Reading substitutions in a nanobody designed against a molybdopterin synthase sulfur carrier subunit

The target is the molybdopterin synthase sulfur carrier subunit from unclassified Candidatus Bathyarchaeota.

Target sequence: MKTKARYFAAVREITGKQEETFEVPDKTTVKDLLLILSDKYGQSLRDYIFISGAEEPVSHLNFLLDGNNVSLMNGMKTALYEGCTFAIIPPVGGGSAE

Starting nanobody, numbered sequentially along the chain: QVQLVESGGGPVEAGGSLRLSCAASGRTSRISLMAWFRQAPGKEREFLSVLYRAIGMTSIADSVKGRFTMSRDPAKITVYLQMNGLKPEDTAVYYCAANTSRTGDISPDSDYFDDWGQGTQVTVSS

Predicted structure:
Amino acid sequence: MKTKARYFAAVREITGKQEETFEVPDKTTVKDLLLILSDKYGQSLRDYIFISGAEEPVSHLNFLLDGNNVSLMNGMKTALYEGCTFAIIPPVGGGSAE
Amino acid sequence: QVQLVESGGGPVEAGGSLRLSCAASGRTSRISLMAWFRQAPGKEREFLSVLYRAIGMTSIADSVKGRFTMSRDPAKITVYLQMNGLKPEDTAVYYCAANTSRTGDISPDSDYFDDWGQGTQVTVSS
Repeated sequence: MKTKARYFAAVREITGKQEETFEVPDKTTVKDLLLILSDKYGQSLRDYIFISGAEEPVSHLNFLLDGNNVSLMNGMKTALYEGCTFAIIPPVGGGSAE
Repeated sequence: QVQLVESGGGPVEAGGSLRLSCAASGRTSRISLMAWFRQAPGKEREFLSVLYRAIGMTSIADSVKGRFTMSRDPAKITVYLQMNGLKPEDTAVYYCAANTSRTGDISPDSDYFDDWGQGTQVTVSS
């Protein structure tokens, strides 16, 4: 299935992209996608997203699926779907976010 | 760089089975995707299956779904393609490929694979 990720603030700086398309297996979850992204972009992204030594994301990041916070869905186990847009929303650090 | 070596090809009768192997060496920690492709004479390369290493999941092309299965050895950088119910139209060179690049999309498209094996011939007789 095809999905899109959108990157903001520090995540945009780490990836060097505003957005990216992924073709991923059916039943891929939000956690699976975060692991795929961390594998692609390496330690810089992994250290930004996950609690040190864990596969659990840090609490100050928000993850949206078509604008809906996944914390109100099934959290990290929320399944992606065809054509969805996934966003990683860091806290606004002043200056560059809109 | 990653070096990929395919094995397990050869002649087989229609309806038969083969198991292909692909062993990776070199900078294998950077492999994001491993995939199987095939190319029949005079045709373009055809995607067969892909492994997403970060999550241990696989996808398989609809054209071979139900007949071909991709798997891996979790203790080694080795992937397998189990091919059942082989037909003469499955005759091709079968390639293993790997994607280690940060610059492209994550996709099973052949353009996104940086490293390729030399291929192994599968010949299915009727």

All structures and outcomes here come from computer predictions of the interface, and none is measured.

1. Q: What happens when the nanobody's CDR2 loop takes Y52W and R53K together? A: Computed binding goes up. Like the tyrosine before it, Trp52 hydrogen-bonds to the backbone of target Glu23 and lies against Glu23, Val24 and Pro25. Lys53 forms a salt bridge with target Asp39, whereas Arg53 has no consistent partner. Elsewhere, binder Ile55 gains contact with target Pro25, and binder Ser32 loses its hydrogen bond to Asp39. The broader ring, the new charge pair or both could be responsible. This variant becomes the parent sequence, on which the next substitutions are made.

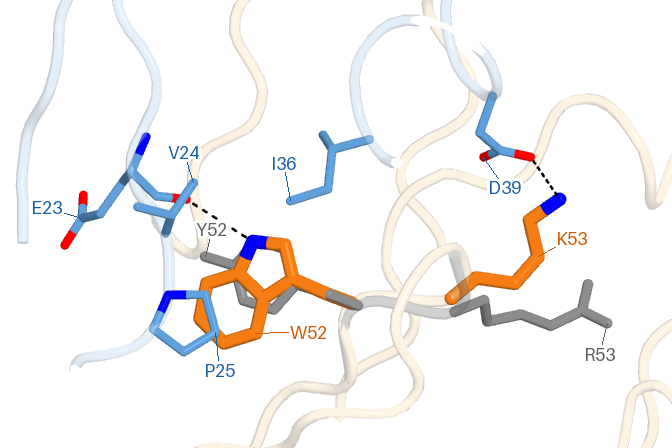
Y52W and R53K near target Glu23, Val24, Pro25 and Asp39, with old side chains gray, new ones orange and target residues blue. Here and below, any dashes link polar atoms that lie close in one sampled model; the description keeps to bonds found in a majority of the models.

2. Q: In CDR3, does exchanging one isomer for another with I106L matter? A: Yes, predicted affinity is lower. Ile106 rests against target Phe22 and Lys40, and its backbone hydrogen-bonds to that of Glu23. Leucine keeps the backbone bond and Phe22 but loses Lys40, while binder Trp52 loses its hydrogen bond to Glu23. Since both isomers are hydrophobic, the position of the branch probably matters to the fit.

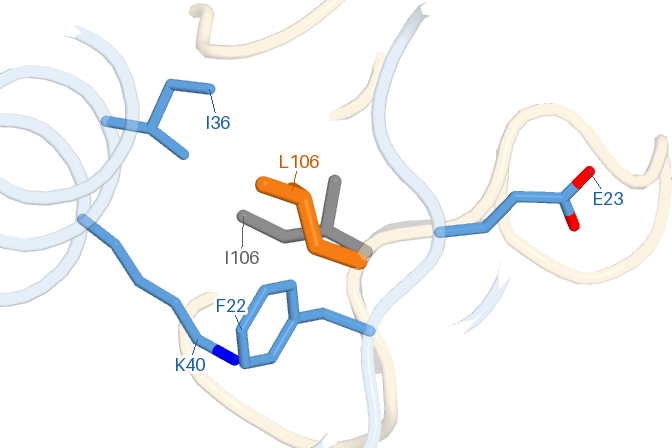
I106L beside target Phe22, Glu23, Ile36 and Lys40.

3. Q: How does W52E in CDR2 fare alongside G104I in CDR3? A: The pair comes out far behind in the prediction. In the parent sequence, Trp52 covers target Glu23 to Pro25, and the Gly104 backbone hydrogen-bonds to target Lys40. The variant cannot be placed reliably on the target, so its contacts are unknown. Glutamate might be repelled by Glu23, and isoleucine might crowd the loop, but their effects cannot be separated.

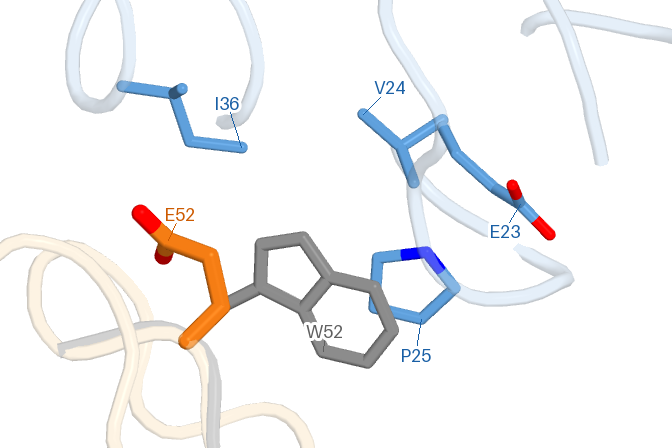
W52E overlaid on the earlier design's pose, with target Glu23, Val24, Pro25 and Ile36.

4. Q: What do the neighboring CDR2 substitutions K53R and A54V do? A: Computed binding stays about level, and the parent sequence is kept. Arginine preserves the salt bridge to target Asp39, so either positive side chain can make it. Ala54 touches target Ile36 and Asp39, while valine touches Leu35 and Asp39. Binder Ile55 gives up Leu35, and binder Met57 picks up target Lys27. Contacts seem to be traded without net gain.

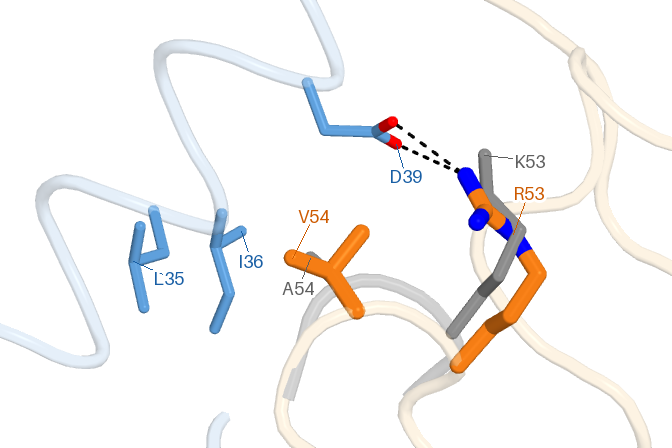
K53R and A54V next to target Leu35, Ile36 and Asp39.

5. Q: What follows from combining I55R in CDR2 with G104W in CDR3? A: They are expected to reduce affinity sharply. Ile55 nestles against target Pro25 and the helix residues Asp32, Leu35 and Ile36, while Gly104 bonds to target Lys40 through its backbone. No dependable arrangement emerges for the variant. A charge may suit that largely nonpolar patch poorly, or tryptophan may not fit where glycine does.

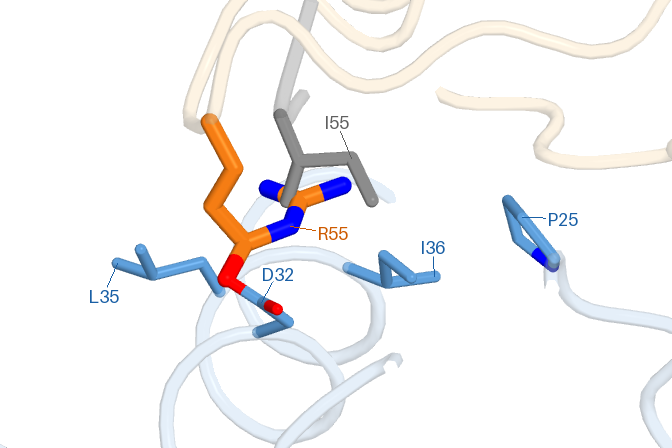
I55R among target Pro25, Asp32, Leu35 and Ile36.

6. Q: What if K53R is paired with T103G in CDR3? A: This combination is expected to hurt. Arg53 retains the salt bridge to target Asp39, but Gly103 only grazes target Lys17, to which the Thr103 backbone hydrogen-bonds. Binder Ile106 also loses its backbone bond to target Glu23, although binder Ser32 regains its bond to Asp39. Glycine could be loosening CDR3, though neither substitution is tested alone.

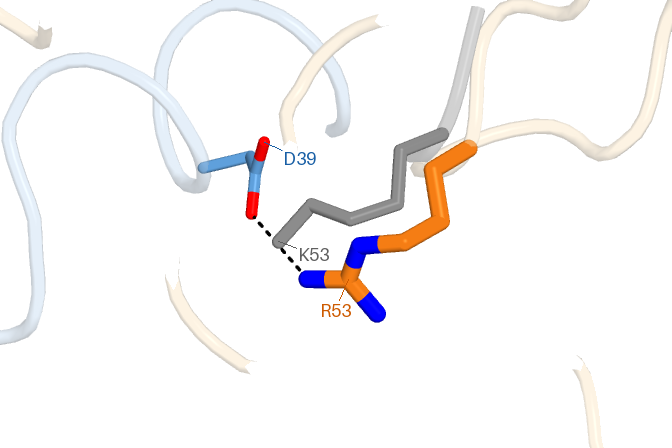
K53R with target Asp39.

7. Q: How does the design respond to S101G, also in CDR3? A: Computed binding goes down steeply. Ser101 only brushes target Lys40, yet the glycine variant has no trustworthy bound position. The contacts do not explain this. One possibility is that serine helps hold the loop in shape and glycine allows it too much freedom.

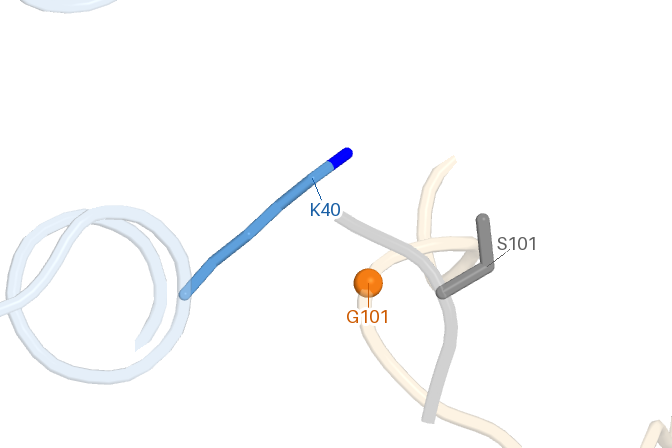
S101G overlaid on the earlier design's pose, near target Lys40.

8. Q: What is the effect of W52L, which exchanges an aromatic side chain for an aliphatic one? A: Predicted affinity is much lower. Trp52 supplies both a broad face against target Glu23, Val24 and Pro25 and a hydrogen bond to the Glu23 backbone. With leucine, the model cannot settle on a complex. Leucine is smaller and has no side-chain hydrogen-bond donor, which suggests that hydrophobicity alone is insufficient here.

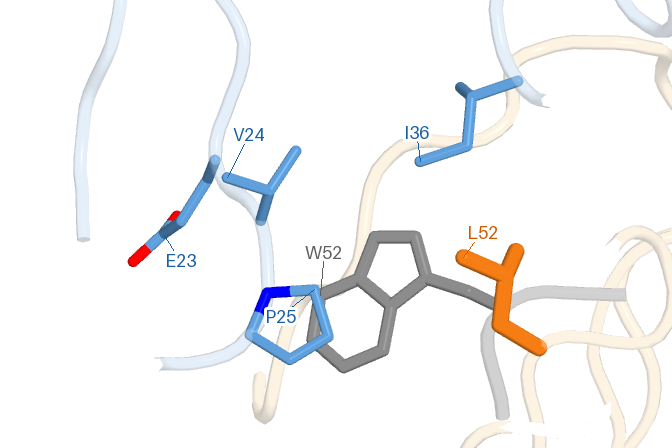
W52L beside target Glu23, Val24, Pro25 and Ile36.

9. Q: Where does A54R leave the design? A: It comes out far behind in the prediction. Ala54 sits against Ile36 and Asp39 on the target helix. Arginine could in principle pair with that aspartate, but the variant's placement is too uncertain to read any contacts. The space probably cannot accommodate so long a side chain.

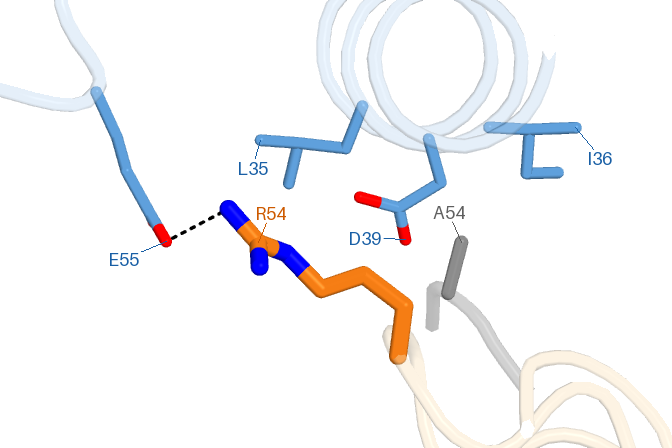
A54R with target Leu35, Ile36, Asp39 and Glu55.

10. Q: Further along CDR2, what does M57R do? A: It is expected to enhance affinity. Met57 leans on target Pro25, and arginine keeps that contact while adding a hydrogen bond to the backbone of target Asp26. Its hydrocarbon stem apparently stands in for methionine, and its polar tip is well suited to an exposed loop backbone. M57R joins the parent sequence.

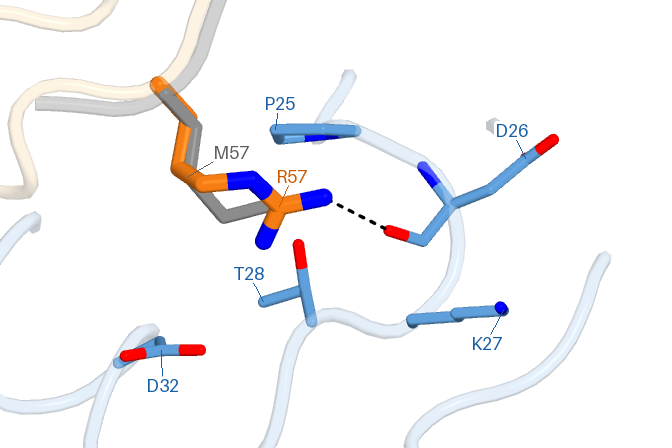
M57R near target Pro25, Asp26, Lys27 and Asp32.

11. Q: How does arginine fare in CDR3, as I106R? A: Computed binding falls a long way. Ile106 lies against target Phe22 and Lys40 and pairs with the Glu23 backbone, whereas the variant yields no reliable complex. A likely reason is that a long, positive side chain fits poorly in a snug site beside a lysine. Together with I106L, this points to a need for both nonpolar character and a particular shape.

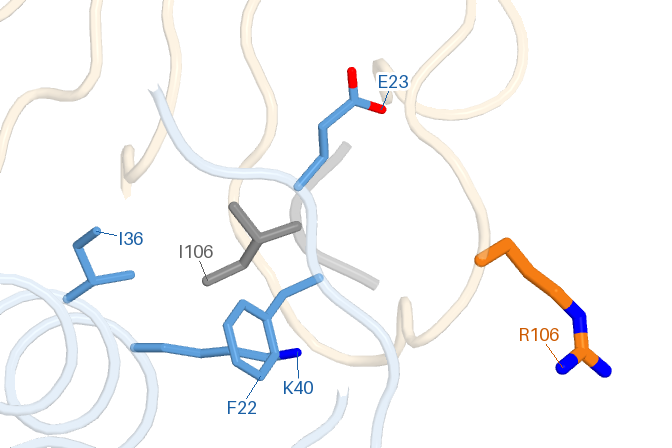
I106R overlaid on the earlier design's pose, with target Phe22, Glu23, Ile36 and Lys40.

12. Q: What changes with R57Q, a neutral but polar replacement? A: Predicted affinity is lower, so Arg57 stays. Glutamine loses the hydrogen bond to the target Asp26 backbone and makes only glancing contact with Pro25 and Asp32. It may be too short to bond as arginine does, and too polar to lie on the proline as methionine does.

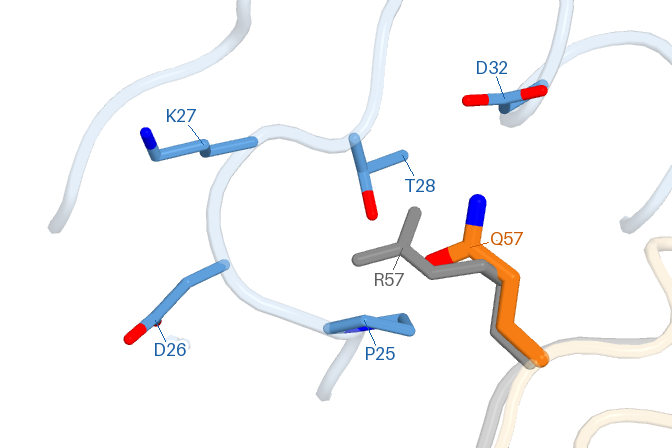
R57Q near target Pro25, Asp26, Lys27 and Asp32.

13. Q: What comes of P108S in CDR3? A: The variant comes out ahead in the prediction. Pro108 simply rests against target Glu23, while serine hydrogen-bonds to it through both backbone and side chain. Proline has neither a backbone NH nor a hydroxyl, so supplying these donors beside a glutamate plausibly explains the gain. Ser108 is carried into the parent sequence.

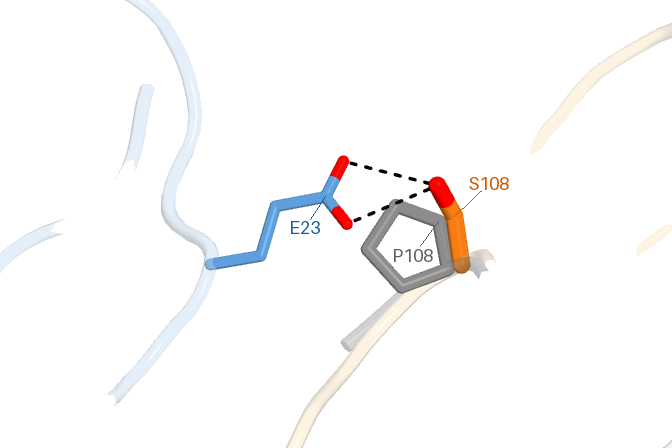
P108S beside target Glu23.

14. Q: How do I55S in CDR2 and S107R in CDR3 perform together? A: They are expected to hurt badly. In the parent sequence, Ile55 spans target Pro25, Asp32, Leu35 and Ile36, while Ser107 scarcely reaches target Glu23. How the variant would sit is unresolved. Losing nonpolar bulk at position 55 is a reasonable suspect, but the added arginine could also disrupt the fit.

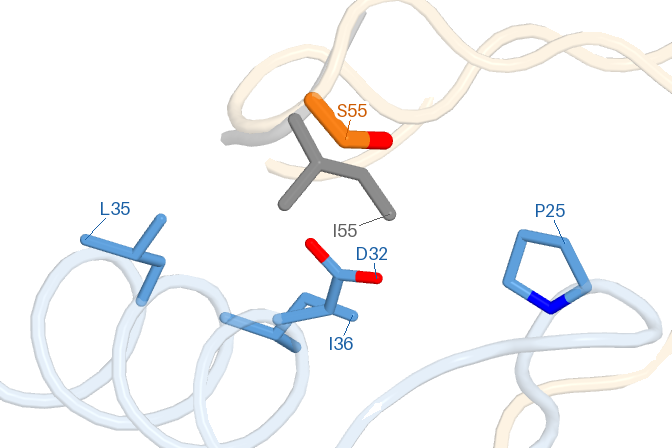
I55S overlaid on the earlier design's pose, with target Pro25, Asp32, Leu35 and Ile36.

15. Q: What does A54M, with its flexible, uncharged side chain, bring? A: Predicted affinity is far lower. Methionine contacts target Leu35 and Asp39 where alanine contacts Ile36 and Asp39, and binder Ile55 loses Leu35. The valine-containing variant shows the same shift without the penalty, so these contacts alone do not explain the drop. Length may be the issue, since both methionine and arginine fare poorly here.

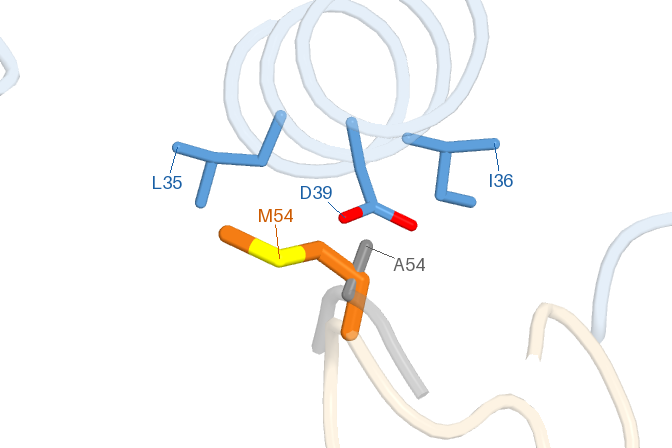
A54M next to target Leu35, Ile36 and Asp39.

16. Q: Does adding a negative charge to CDR3 with T103E make a difference? A: Computed binding is essentially unchanged, and the parent sequence keeps Thr103. Both residues hydrogen-bond to target Lys17 through the backbone, and glutamate forms no salt bridge with it. A backbone contact can presumably tolerate a new side chain provided the loop keeps its shape, which may not hold with glycine.

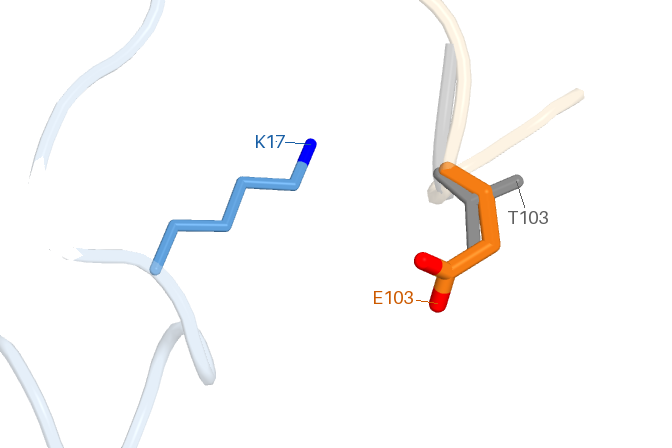
T103E with target Lys17.

17. Q: What results when S32H in CDR1 accompanies I106L? A: The pair comes out behind in the prediction and is not kept. Ser32 only skims target Asp39 and Lys40, whereas histidine presses against both and hydrogen-bonds to Asp39. Leu106 keeps the backbone bond to target Glu23 and the Lys40 contact, but this time loses Phe22. Because I106L alone lowers computed binding in variant 2, it is the likelier cause, and the value of His32 by itself remains unknown.

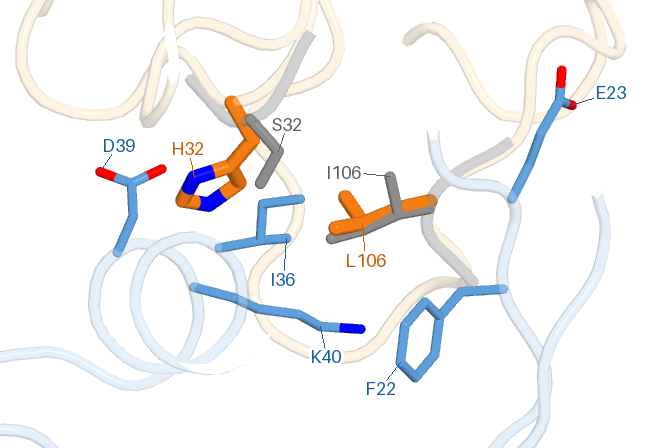
S32H and I106L with target Phe22, Glu23, Asp39 and Lys40.

The best design overall is variant 13, which carries Y52W, R53K, M57R and P108S. Its predicted affinity is far higher than that of the starting nanobody, and its interface is modelled with confidence.

Final sequence: QVQLVESGGGPVEAGGSLRLSCAASGRTSRISLMAWFRQAPGKEREFLSVLWKAIGRTSIADSVKGRFTMSRDPAKITVYLQMNGLKPEDTAVYYCAANTSRTGDISSDSDYFDDWGQGTQVTVSS

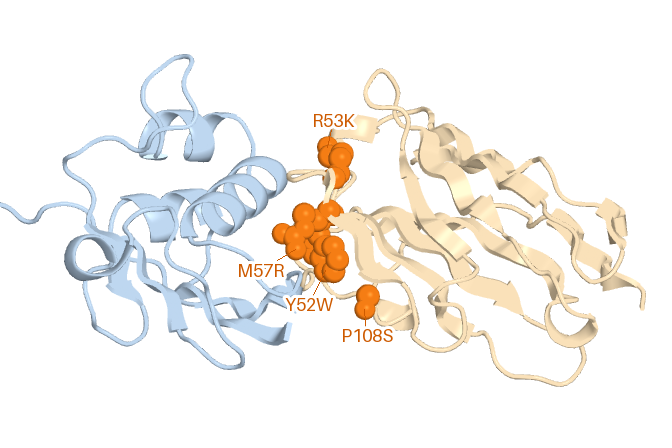
The whole final complex, with the target pale blue, the binder pale orange and side chains that differ from the start as orange spheres.

Against this target, the predictions favor a CDR2 that covers both the Glu23 to Asp26 stretch and the helix face from Asp32 to Asp39. On the binder, that means a large aromatic able to hydrogen-bond at position 52, a positive residue at 53 to meet target Asp39, and a compact residue at 54. Nonpolar Ile55 fills the space between target Pro25 and the helix, although it is only ever replaced alongside another substitution. At 57, arginine is preferred to methionine or glutamine, probably because it reaches both Pro25 and the Asp26 backbone.

In CDR3, the predictions favor isoleucine at 106 against target Phe22 and Lys40, and serine at 108 as a hydrogen-bond partner for target Glu23. Much of the remaining contact involves backbone atoms, with binder Arg102 and Gly104 bonding to target Lys40, and either threonine or glutamate at 103 bonding to target Lys17. Binder Asp105 touches target Thr21 but lies near the like charge of Glu20, a possible weakness that remains untested.

The predictions disfavor leucine at binder position 52, long side chains at 54, leucine or arginine at 106, and glycine at 101, even though that position hardly meets the target. Bulky residues at 104, glycine at 103, glutamate at 52, polar residues at 55 and arginine at 107 also call for caution, though the evidence against them comes only from paired substitutions.